Biochemist: The site on our target, a DUF3846 domain-containing protein from Enterobacterales, mixes exposed hydrophobic side chains with charged ones, mostly acidic. How does a 75-residue minibinder cover the greasy parts while leaving the charges with partners or water?

The target sequence is: MAFLVKADRTTKEVFAEDFPANKGMEGEFDVQDLTNFVGGYLEMVTLRPPLNINGKEYCYMLCDEDGKRKEYPVNYIACEYLVDSHLVGSDFVVGDVVFLERHEIS

The starting binder is: GLEFSENWIEKLDKILNGEKNVTIDAFVDGELVATAVRENSPQHIFFKDSMSKEDRREFFRRLGKAAAAIEAARQ

Predicted structure:
Amino acid sequence: MAFLVKADRTTKEVFAEDFPANKGMEGEFDVQDLTNFVGGYLEMVTLRPPLNINGKEYCYMLCDEDGKRKEYPVNYIACEYLVDSHLVGSDFVVGDVVFLERHEIS
Amino acid sequence: GLEFSENWIEKLDKILNGEKNVTIDAFVDGELVATAVRENSPQHIFFKDSMSKEDRREFFRRLGKAAAAIEAARQ
């Protein structure tokens, strides 16, 4: 189960099998569906350490590579999750992001 | 604890509506430790190096909670 965190401050649990580009593998997302969540050129950030949200460990975050240049709004919820271990200095995250478990992308 | 500048919720509403030249300052014990700004360029956040990770998390949490409340009120 992936965790979609939108910059409009909504969050949603999403399942790969609910989307049309799913390859028939249980729980693995197709890149096209992930691109649609984020709305742009995907950047994959490997989360070290993995991020725990509601008892699940997320190993990856996907975001738009050009989000800051496109002036996407700050994603305050994502920043709150990330600030302790994953943001350096005054860095921040903008736009819609999706957190993935290790098995949800290959 | 962490205190925001006067009218910070109104300023956040302006930022969320795309208004430029809006600044929100945050203080700990009267010392300026963080700024969120929207000027004529991409948004910027500045943290003073001494600002703890706990206070930085609270900064994002309070802004995010307020942003969610603003969005809900527009519904």
């Amino acid at each position: 189960m992936a965790f979609l965190v939108k910059a409009d401050r909504t969050t949603k649990e999403v399942f790969a099998e609910d989307f049309p580009a799913n390859k028939g593998m249980e729980g693995e997302f197709d890149v096209q569906d992930l691109t649609n969540f984020v709305g742009g050129y995907l950047e994959m950030v490997t989360l070290r350490p993995p991020l725990n949200i509601n008892g699940k460990e997320y190993c990856y975050m996907l975001c738009d590579e050009d989000g800051k240049r496109k002036e996407y709004p700050v994603n305050y919820i994502a920043c709150e999750y990330l600030v302790d271990s994953h943001l350096v200095g005054s860095d921040f995250v903008v736009g819609d992001v999706v957190f993935l478990e290790r098995h949800e992308i290959s | 604890g962490l205190e925001f500048s006067e009218n910070w919720i109104e300023k956040l509403d302006k930022i969320l509506n795309g208004e430029k030249n809006v600044t929100i300052d945050a203080f700990v014990d009267g010392e300026l430790v963080a700024t969120a700004v929207r000027e004529n360029s991409p948004q910027h956040i500045f943290f003073k190096d001494s600002m703890s990770k706990e206070d930085r998390r609270e900064f994002f949490r309070r802004l995010g909670k307020a942003a969610a409340a603003i969005e809900a009120a527009r519904q």

Structural biologist: All the structures and binding effects here are computed predictions, not laboratory measurements. At the start, the binder's second helix lays F60 against target C79, E80, V83 and F92, while I45 on its third strand meets target V74 and F92. Each candidate is built on the best design so far, the reference, and compared with it.

Biochemist: Take I45->E and F47->V in that strand. Unlike I45, binder F47 has no steady partner.

Structural biologist: That candidate ranks far worse. E45 loses the isoleucine's contacts, and V47 only grazes target G89. A carboxylate probably suits the hydrophobic patch poorly, though either change could contribute.

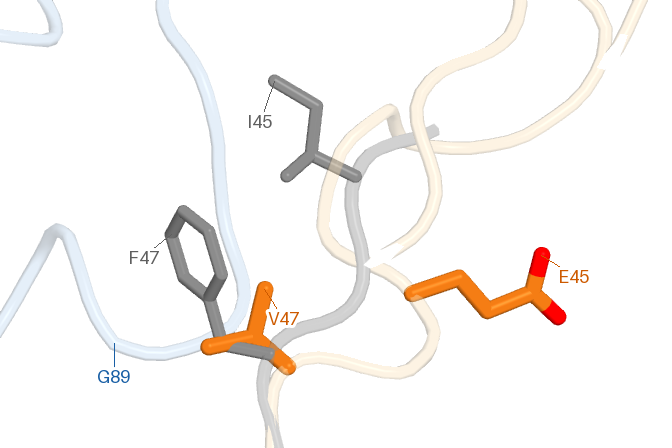
I45->E and F47->V near target G89, with the old binder overlaid on the new pose, old side chains gray, new ones orange and target residues blue. Here and below, any dashes link polar atoms that lie close in one sampled model; a bond that most other predictions lack is treated as absent in the text.

Biochemist: What about Q43->I and A68->R? Loop residue Q43 rests on target V74, and A68 in the second helix brushes target R9.

Structural biologist: It scores far below the reference, and the binder cannot be placed reliably. An arginine beside target R9 may be repelled, but that is only an inference.

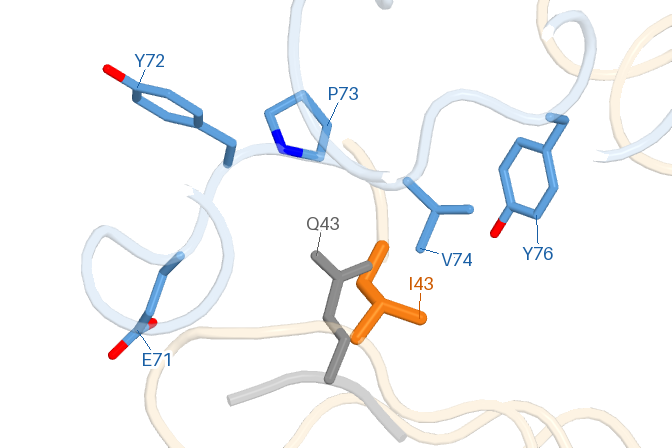
Q43->I overlaid on the earlier pose, near target V74 and Y76.

Biochemist: And F46->K with G64->V? F46 in the third strand has no stable contact, while helical G64 lies just within reach of target R9 and Y76.

Structural biologist: The pair ranks far lower, with no dependable pose. Valine may crowd a close approach that glycine allows, or losing the phenylalanine may unsettle the binder's fold.

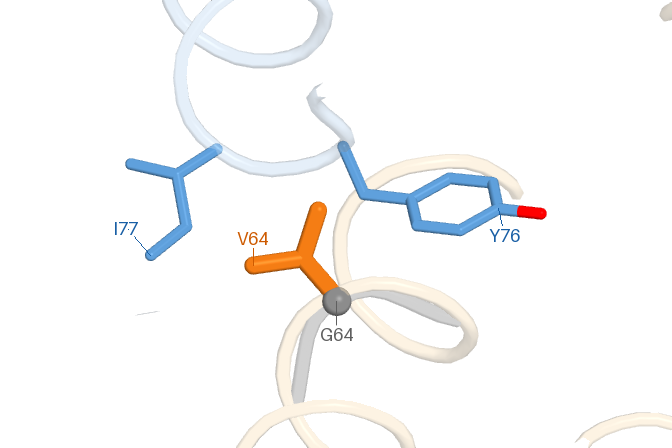
G64->V overlaid on the earlier pose, beside target Y76 and I77.

Biochemist: How do Q43->E and R61->H fare? Q43 touches target V74, and R61 in the second helix lies against target E80.

Structural biologist: They rank better, and both enter the reference. E43 keeps the V74 contact and hydrogen-bonds to target Y76, while H61 both touches and hydrogen-bonds to E80. Binder H44 also settles on target F92. The added hydrogen bonds plausibly help, though neither change can take sole credit.

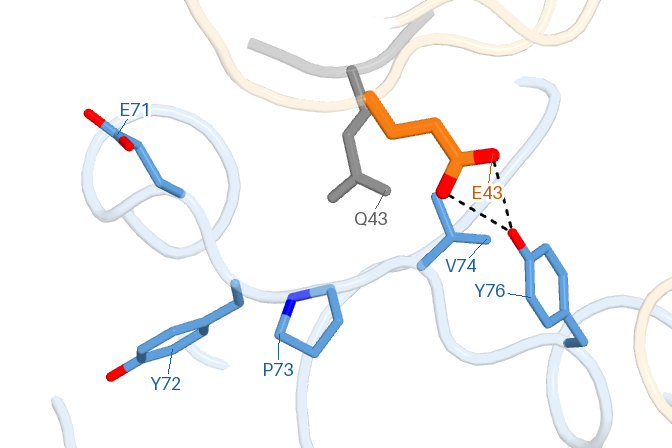
Q43->E with target residues E71 through V74 and Y76.

Biochemist: In the second helix, K53 leans on target V83 and A69 has no regular partner. What of K53->E and A69->L?

Structural biologist: The candidate ranks far worse. E53 just reaches target H86, L69 finds no partner, and the binder shifts, breaking the salt bridge from its R57 to target D84. Reversing a charge near an acidic surface is a likely cause.

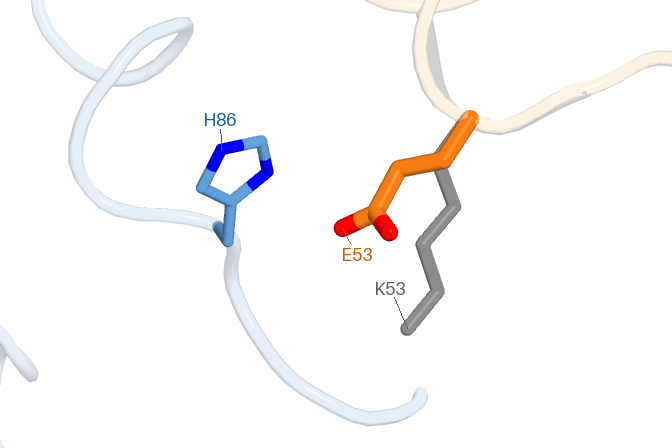
K53->E near target H86, with the old binder overlaid on the new pose.

Biochemist: Consider R57->Y and E71->H on the same helix. R57 lies across target E80 and V83 and pairs with D84; the binder's E71 pairs with target R9.

Structural biologist: This scores far below the reference. Y57 still covers E80 and V83, and H71 touches target D8, but both salt bridges disappear. Packing alone apparently cannot replace the paired charges.

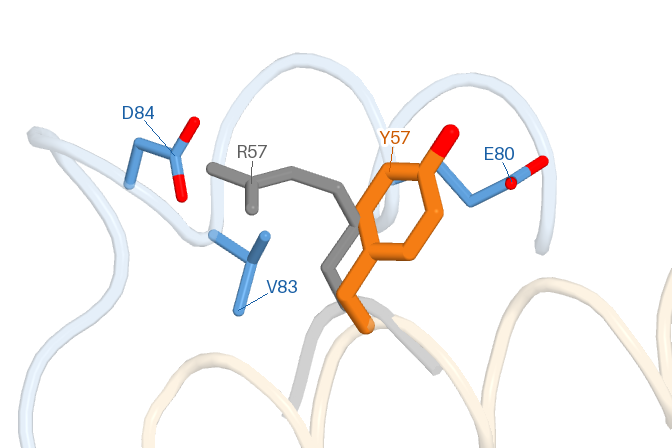
R57->Y beside target E80, V83 and D84.

Biochemist: What happens with S41->N and F60->S? Loop residue S41 hydrogen-bonds to the target's E71, and F60 sits on target C79, E80 and V83.

Structural biologist: They rank far lower, leaving the binder's placement uncertain. Serine is small and polar, so it probably cannot cover the surface that the phenyl ring buries.

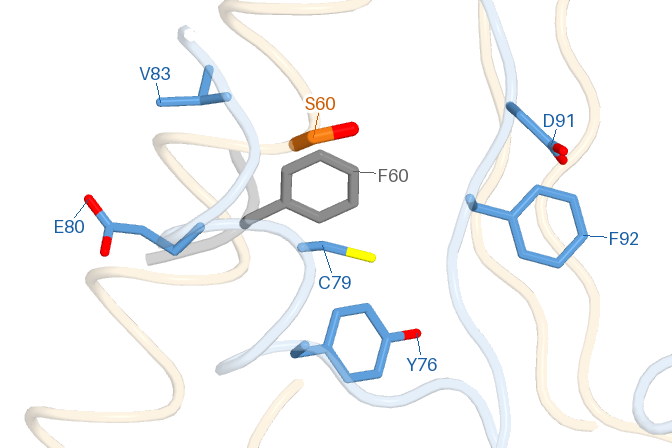
F60->S with target Y76, C79, E80, V83, D91 and F92.

Biochemist: And R57->D with F60->H, changing the partner of target D84 and the ring on target C79?

Structural biologist: That ranks far worse too, and no trustworthy pose emerges. Aspartate would face the target's acids, and histidine would bring polar atoms onto a hydrophobic patch. Either might be costly.

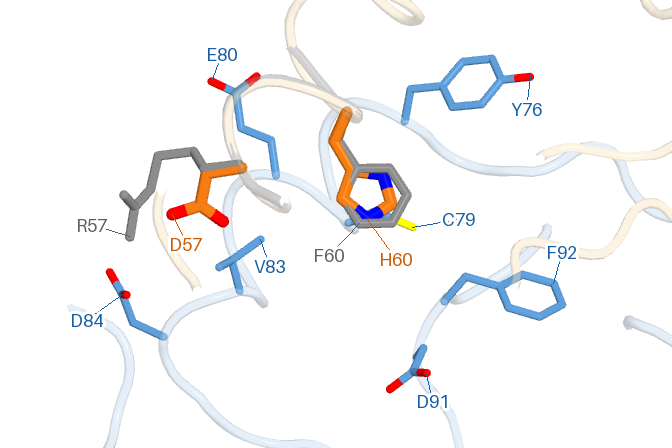
F60->H and R57->D overlaid on the earlier pose, near target C79, E80, V83 and D84.

Biochemist: How about F27->Y and E71->D? F27 in the first strand makes no lasting contact, and binder E71 has its salt bridge to target R9.

Structural biologist: This candidate scores above the reference and replaces it. D71 keeps the bridge, Y27 stays off the interface, and binder E43 now also packs against target Y76. The shorter acid may seat the binder more snugly, but the contacts do not settle which change helps.

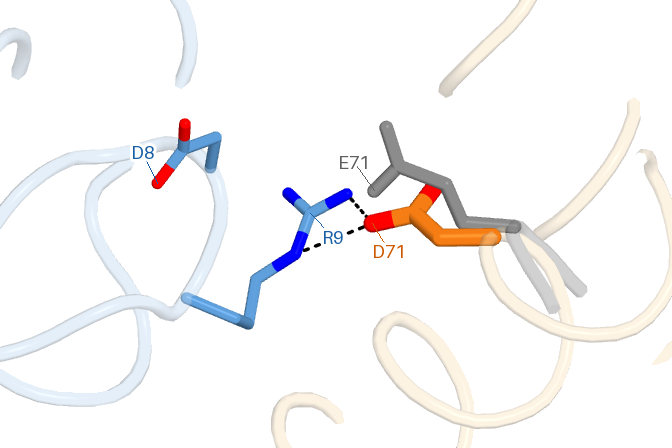
Binder E71->D beside target D8 and R9.

Biochemist: What do N21->G and H61->R do? N21 in the first strand has no steady partner, while H61 hydrogen-bonds to target E80.

Structural biologist: They rank about the same, so the reference stays. R61 touches E80 without the hydrogen bond, which suggests that bond is dispensable.

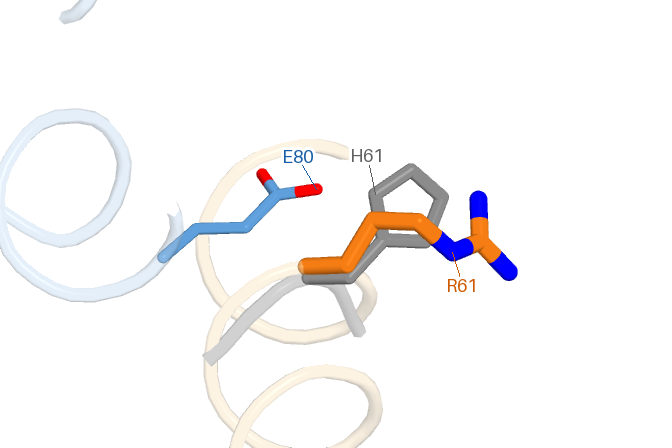
H61->R beside target E80.

Biochemist: Take R57->S and F60->I. Both original residues cover target E80 and V83, with R57 also reaching D84 and F60 reaching C79.

Structural biologist: The result ranks far lower. S57 merely brushes D84, while I60 meets target C79 and F92 but leaves E80 and V83. Hydrophobicity without the ring's shape may be insufficient, although the lost salt bridge confounds that reading.

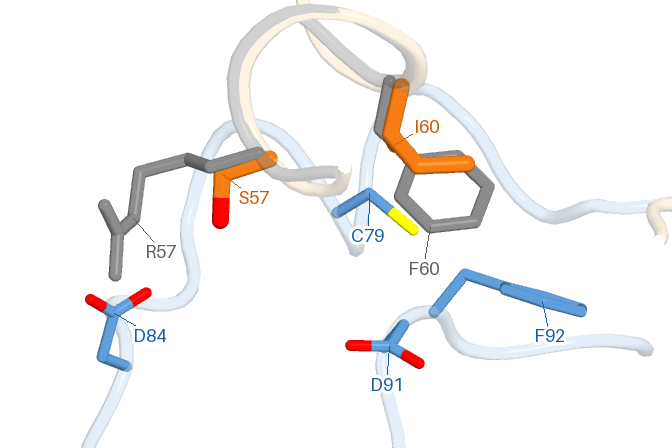
F60->I and R57->S near target C79, D84, D91 and F92, with the old binder overlaid on the new pose.

Biochemist: And T23->S with H44->Y? T23 in the first strand has no regular contact; H44 in the third rests on target F92.

Structural biologist: It ranks roughly level with the reference and is not carried forward. Y44 also rests on F92, so either ring seems to serve.

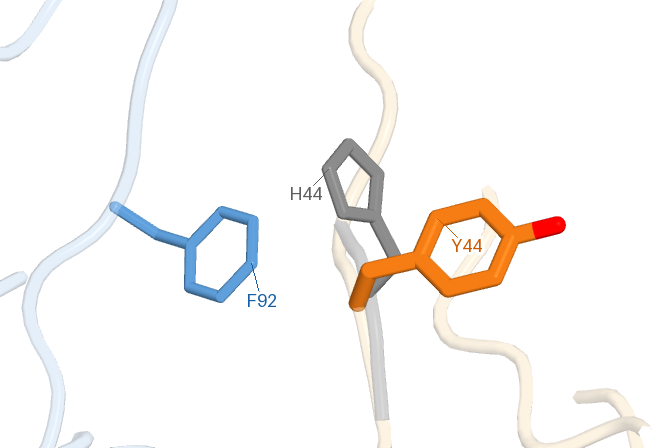
H44->Y beside target F92.

Biochemist: What about E10->S in the first helix and S41->D in the loop? Neither position steadily touches the target in the current reference.

Structural biologist: The ranking is essentially unchanged, and the reference stands. Neither new residue engages the target, which may explain the tolerance, though binder A68 loses touch with target R9.

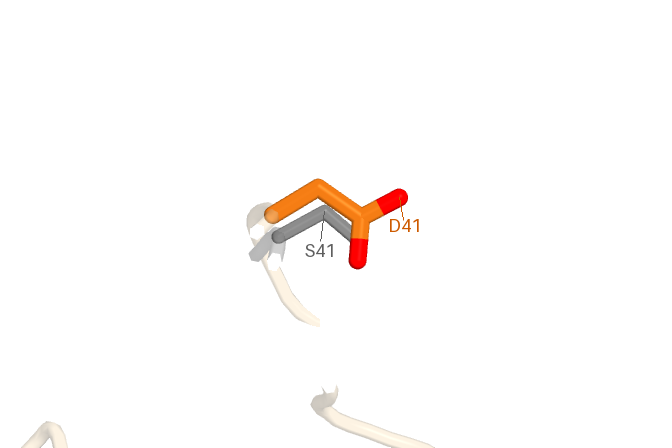
S41->D, with no target residue near enough to draw.

Biochemist: Suppose H61->R, opposite target E80, comes with A72->L, at a second-helix position without a partner.

Structural biologist: That ranks about equal, and neither change is kept. R61 again touches E80 without a hydrogen bond, L72 stays unengaged, and binder R57 slips off E80. Histidine and arginine both seem acceptable at 61.

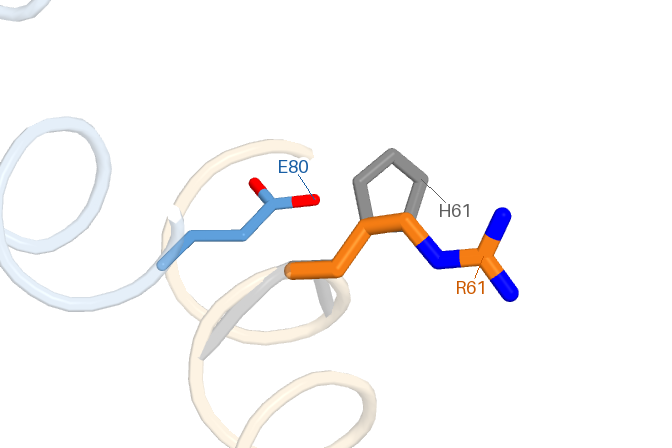
H61->R with target E80.

Biochemist: How do K53->W and D71->Y compare? K53 contacts target V83, and D71 pairs with target R9.

Structural biologist: They score far below the reference. W53 spreads over target V83, H86, V88 and G89, while Y71 touches target D8 and forfeits the R9 bridge. New salt bridges form elsewhere, but binder E43 and A67 lose their packing on target Y76. The added contacts apparently cannot offset those losses.

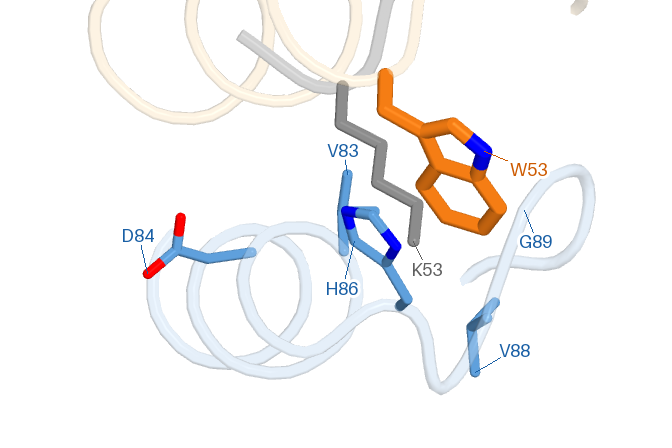
K53->W with target V83, D84, H86, V88 and G89.

Biochemist: And E43->Y with H61->L? E43 lies against target V74 and Y76, hydrogen-bonding to the latter, and H61 bonds to target E80.

Structural biologist: This ranks far worse. Y43 keeps only V74, and L61 touches E80 with no hydrogen bond. Since arginine at 61 also lacks that bond and is tolerated, I suspect the loss at Y76, though a leucine against an acid could hurt too.

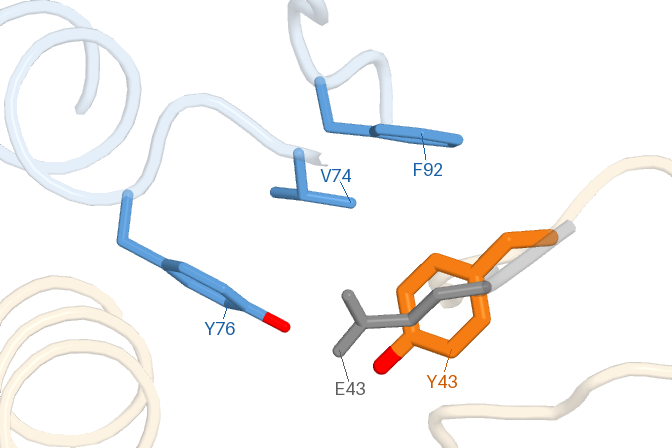
E43->Y near target V74, Y76 and F92.

Biochemist: What follows from I45->N and A68->E? I45 covers target V74 and F92, and A68 now rests against target R9.

Structural biologist: The candidate ranks far lower. N45 retains only F92, E68 hardly reaches R9, and binder E43 loses its hydrogen bond to target Y76. As with glutamate, a polar residue at 45 probably fits this patch badly.

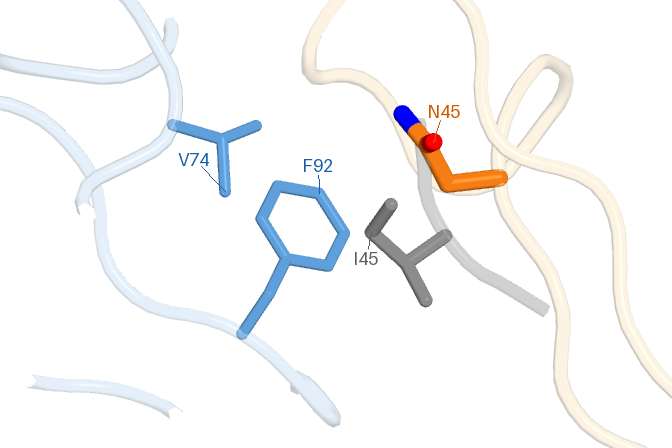
I45->N beside target V74 and F92.

Biochemist: Consider F60->P and L63->R in the second helix. F60 covers target C79, E80 and V83, and L63 touches target Y76.

Structural biologist: Together they rank far worse, with no reliable placement. Proline removes the ring and probably distorts the helix, while arginine puts a charge into a nonpolar contact.

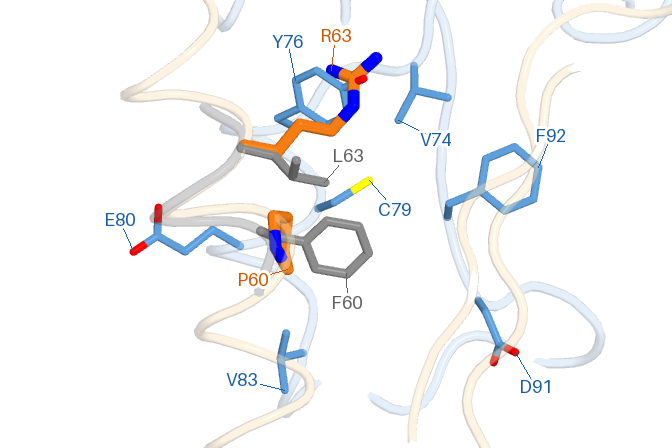
F60->P and L63->R overlaid on the earlier pose, near target Y76, C79, E80 and V83.

Biochemist: And L12->D with L16->Y in the first helix? L12 sits against target Y76, while L16 skims target R9 and Y76.

Structural biologist: That scores far below the reference. Neither new residue holds a contact, the pose moves, and binder H44, F47 and K53 lose contacts with target F92, D91 and V83, respectively. The leucines may support the binder's fold as well as its interface.

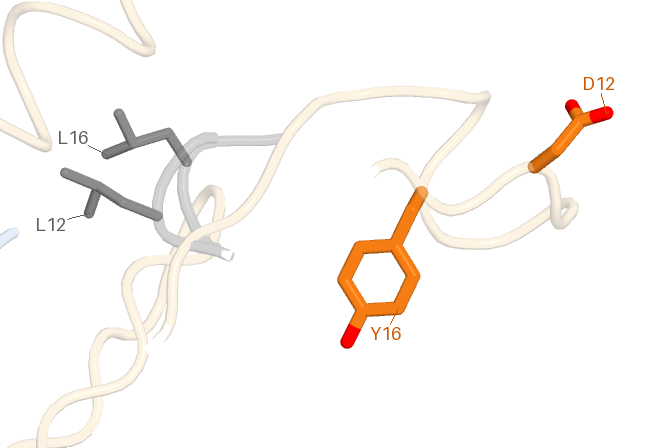
L12->D and L16->Y, with the old binder overlaid on the new pose and no target residue near enough to draw.

Biochemist: Which design comes out best overall?

Structural biologist: The one carrying F27->Y, Q43->E, R61->H and E71->D. It ranks far better than the start, and its interface is predicted with confidence.

Its sequence is: GLEFSENWIEKLDKILNGEKNVTIDAYVDGELVATAVRENSPEHIFFKDSMSKEDRREFFHRLGKAAAAIDAARQ

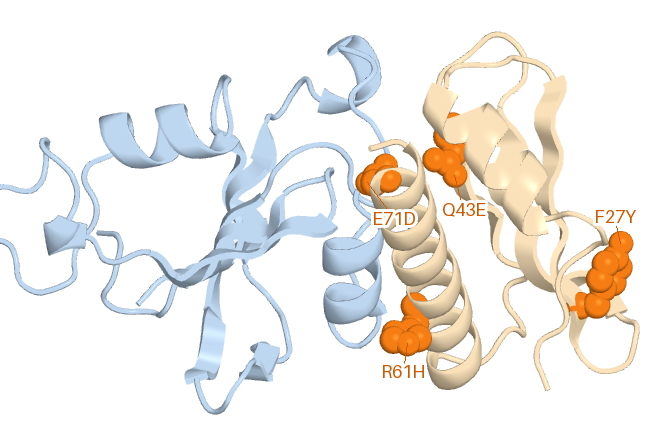
The whole final complex, with the target pale blue, the binder pale orange and side chains that differ from the start as orange spheres.

Biochemist: So what does this target want from a binder?

Structural biologist: Because the changes come in pairs, each position's role is an inference. The predictions favor a hydrophobic centre: phenylalanine at binder position 60 against target C79, E80 and V83, isoleucine at 45 on target V74 and F92, and leucines at 12 and 63 against target Y76.

Around it, they favor matched polar groups: glutamate at 43 to hydrogen-bond with target Y76, an acid at 71 for target R9, and arginine at 57 for target D84. Binder K53 rests on target V83, and binder R56 pairs with target D91. Position 44 accepts histidine or tyrosine, and 61 histidine or arginine.

They disfavor candidates that put polar residues in the hydrophobic centre, acids at 53 or 57, larger side chains at 64 or 68, or proline in the second helix, and those that trade the salt bridges to target R9 or D84 for aromatic bulk.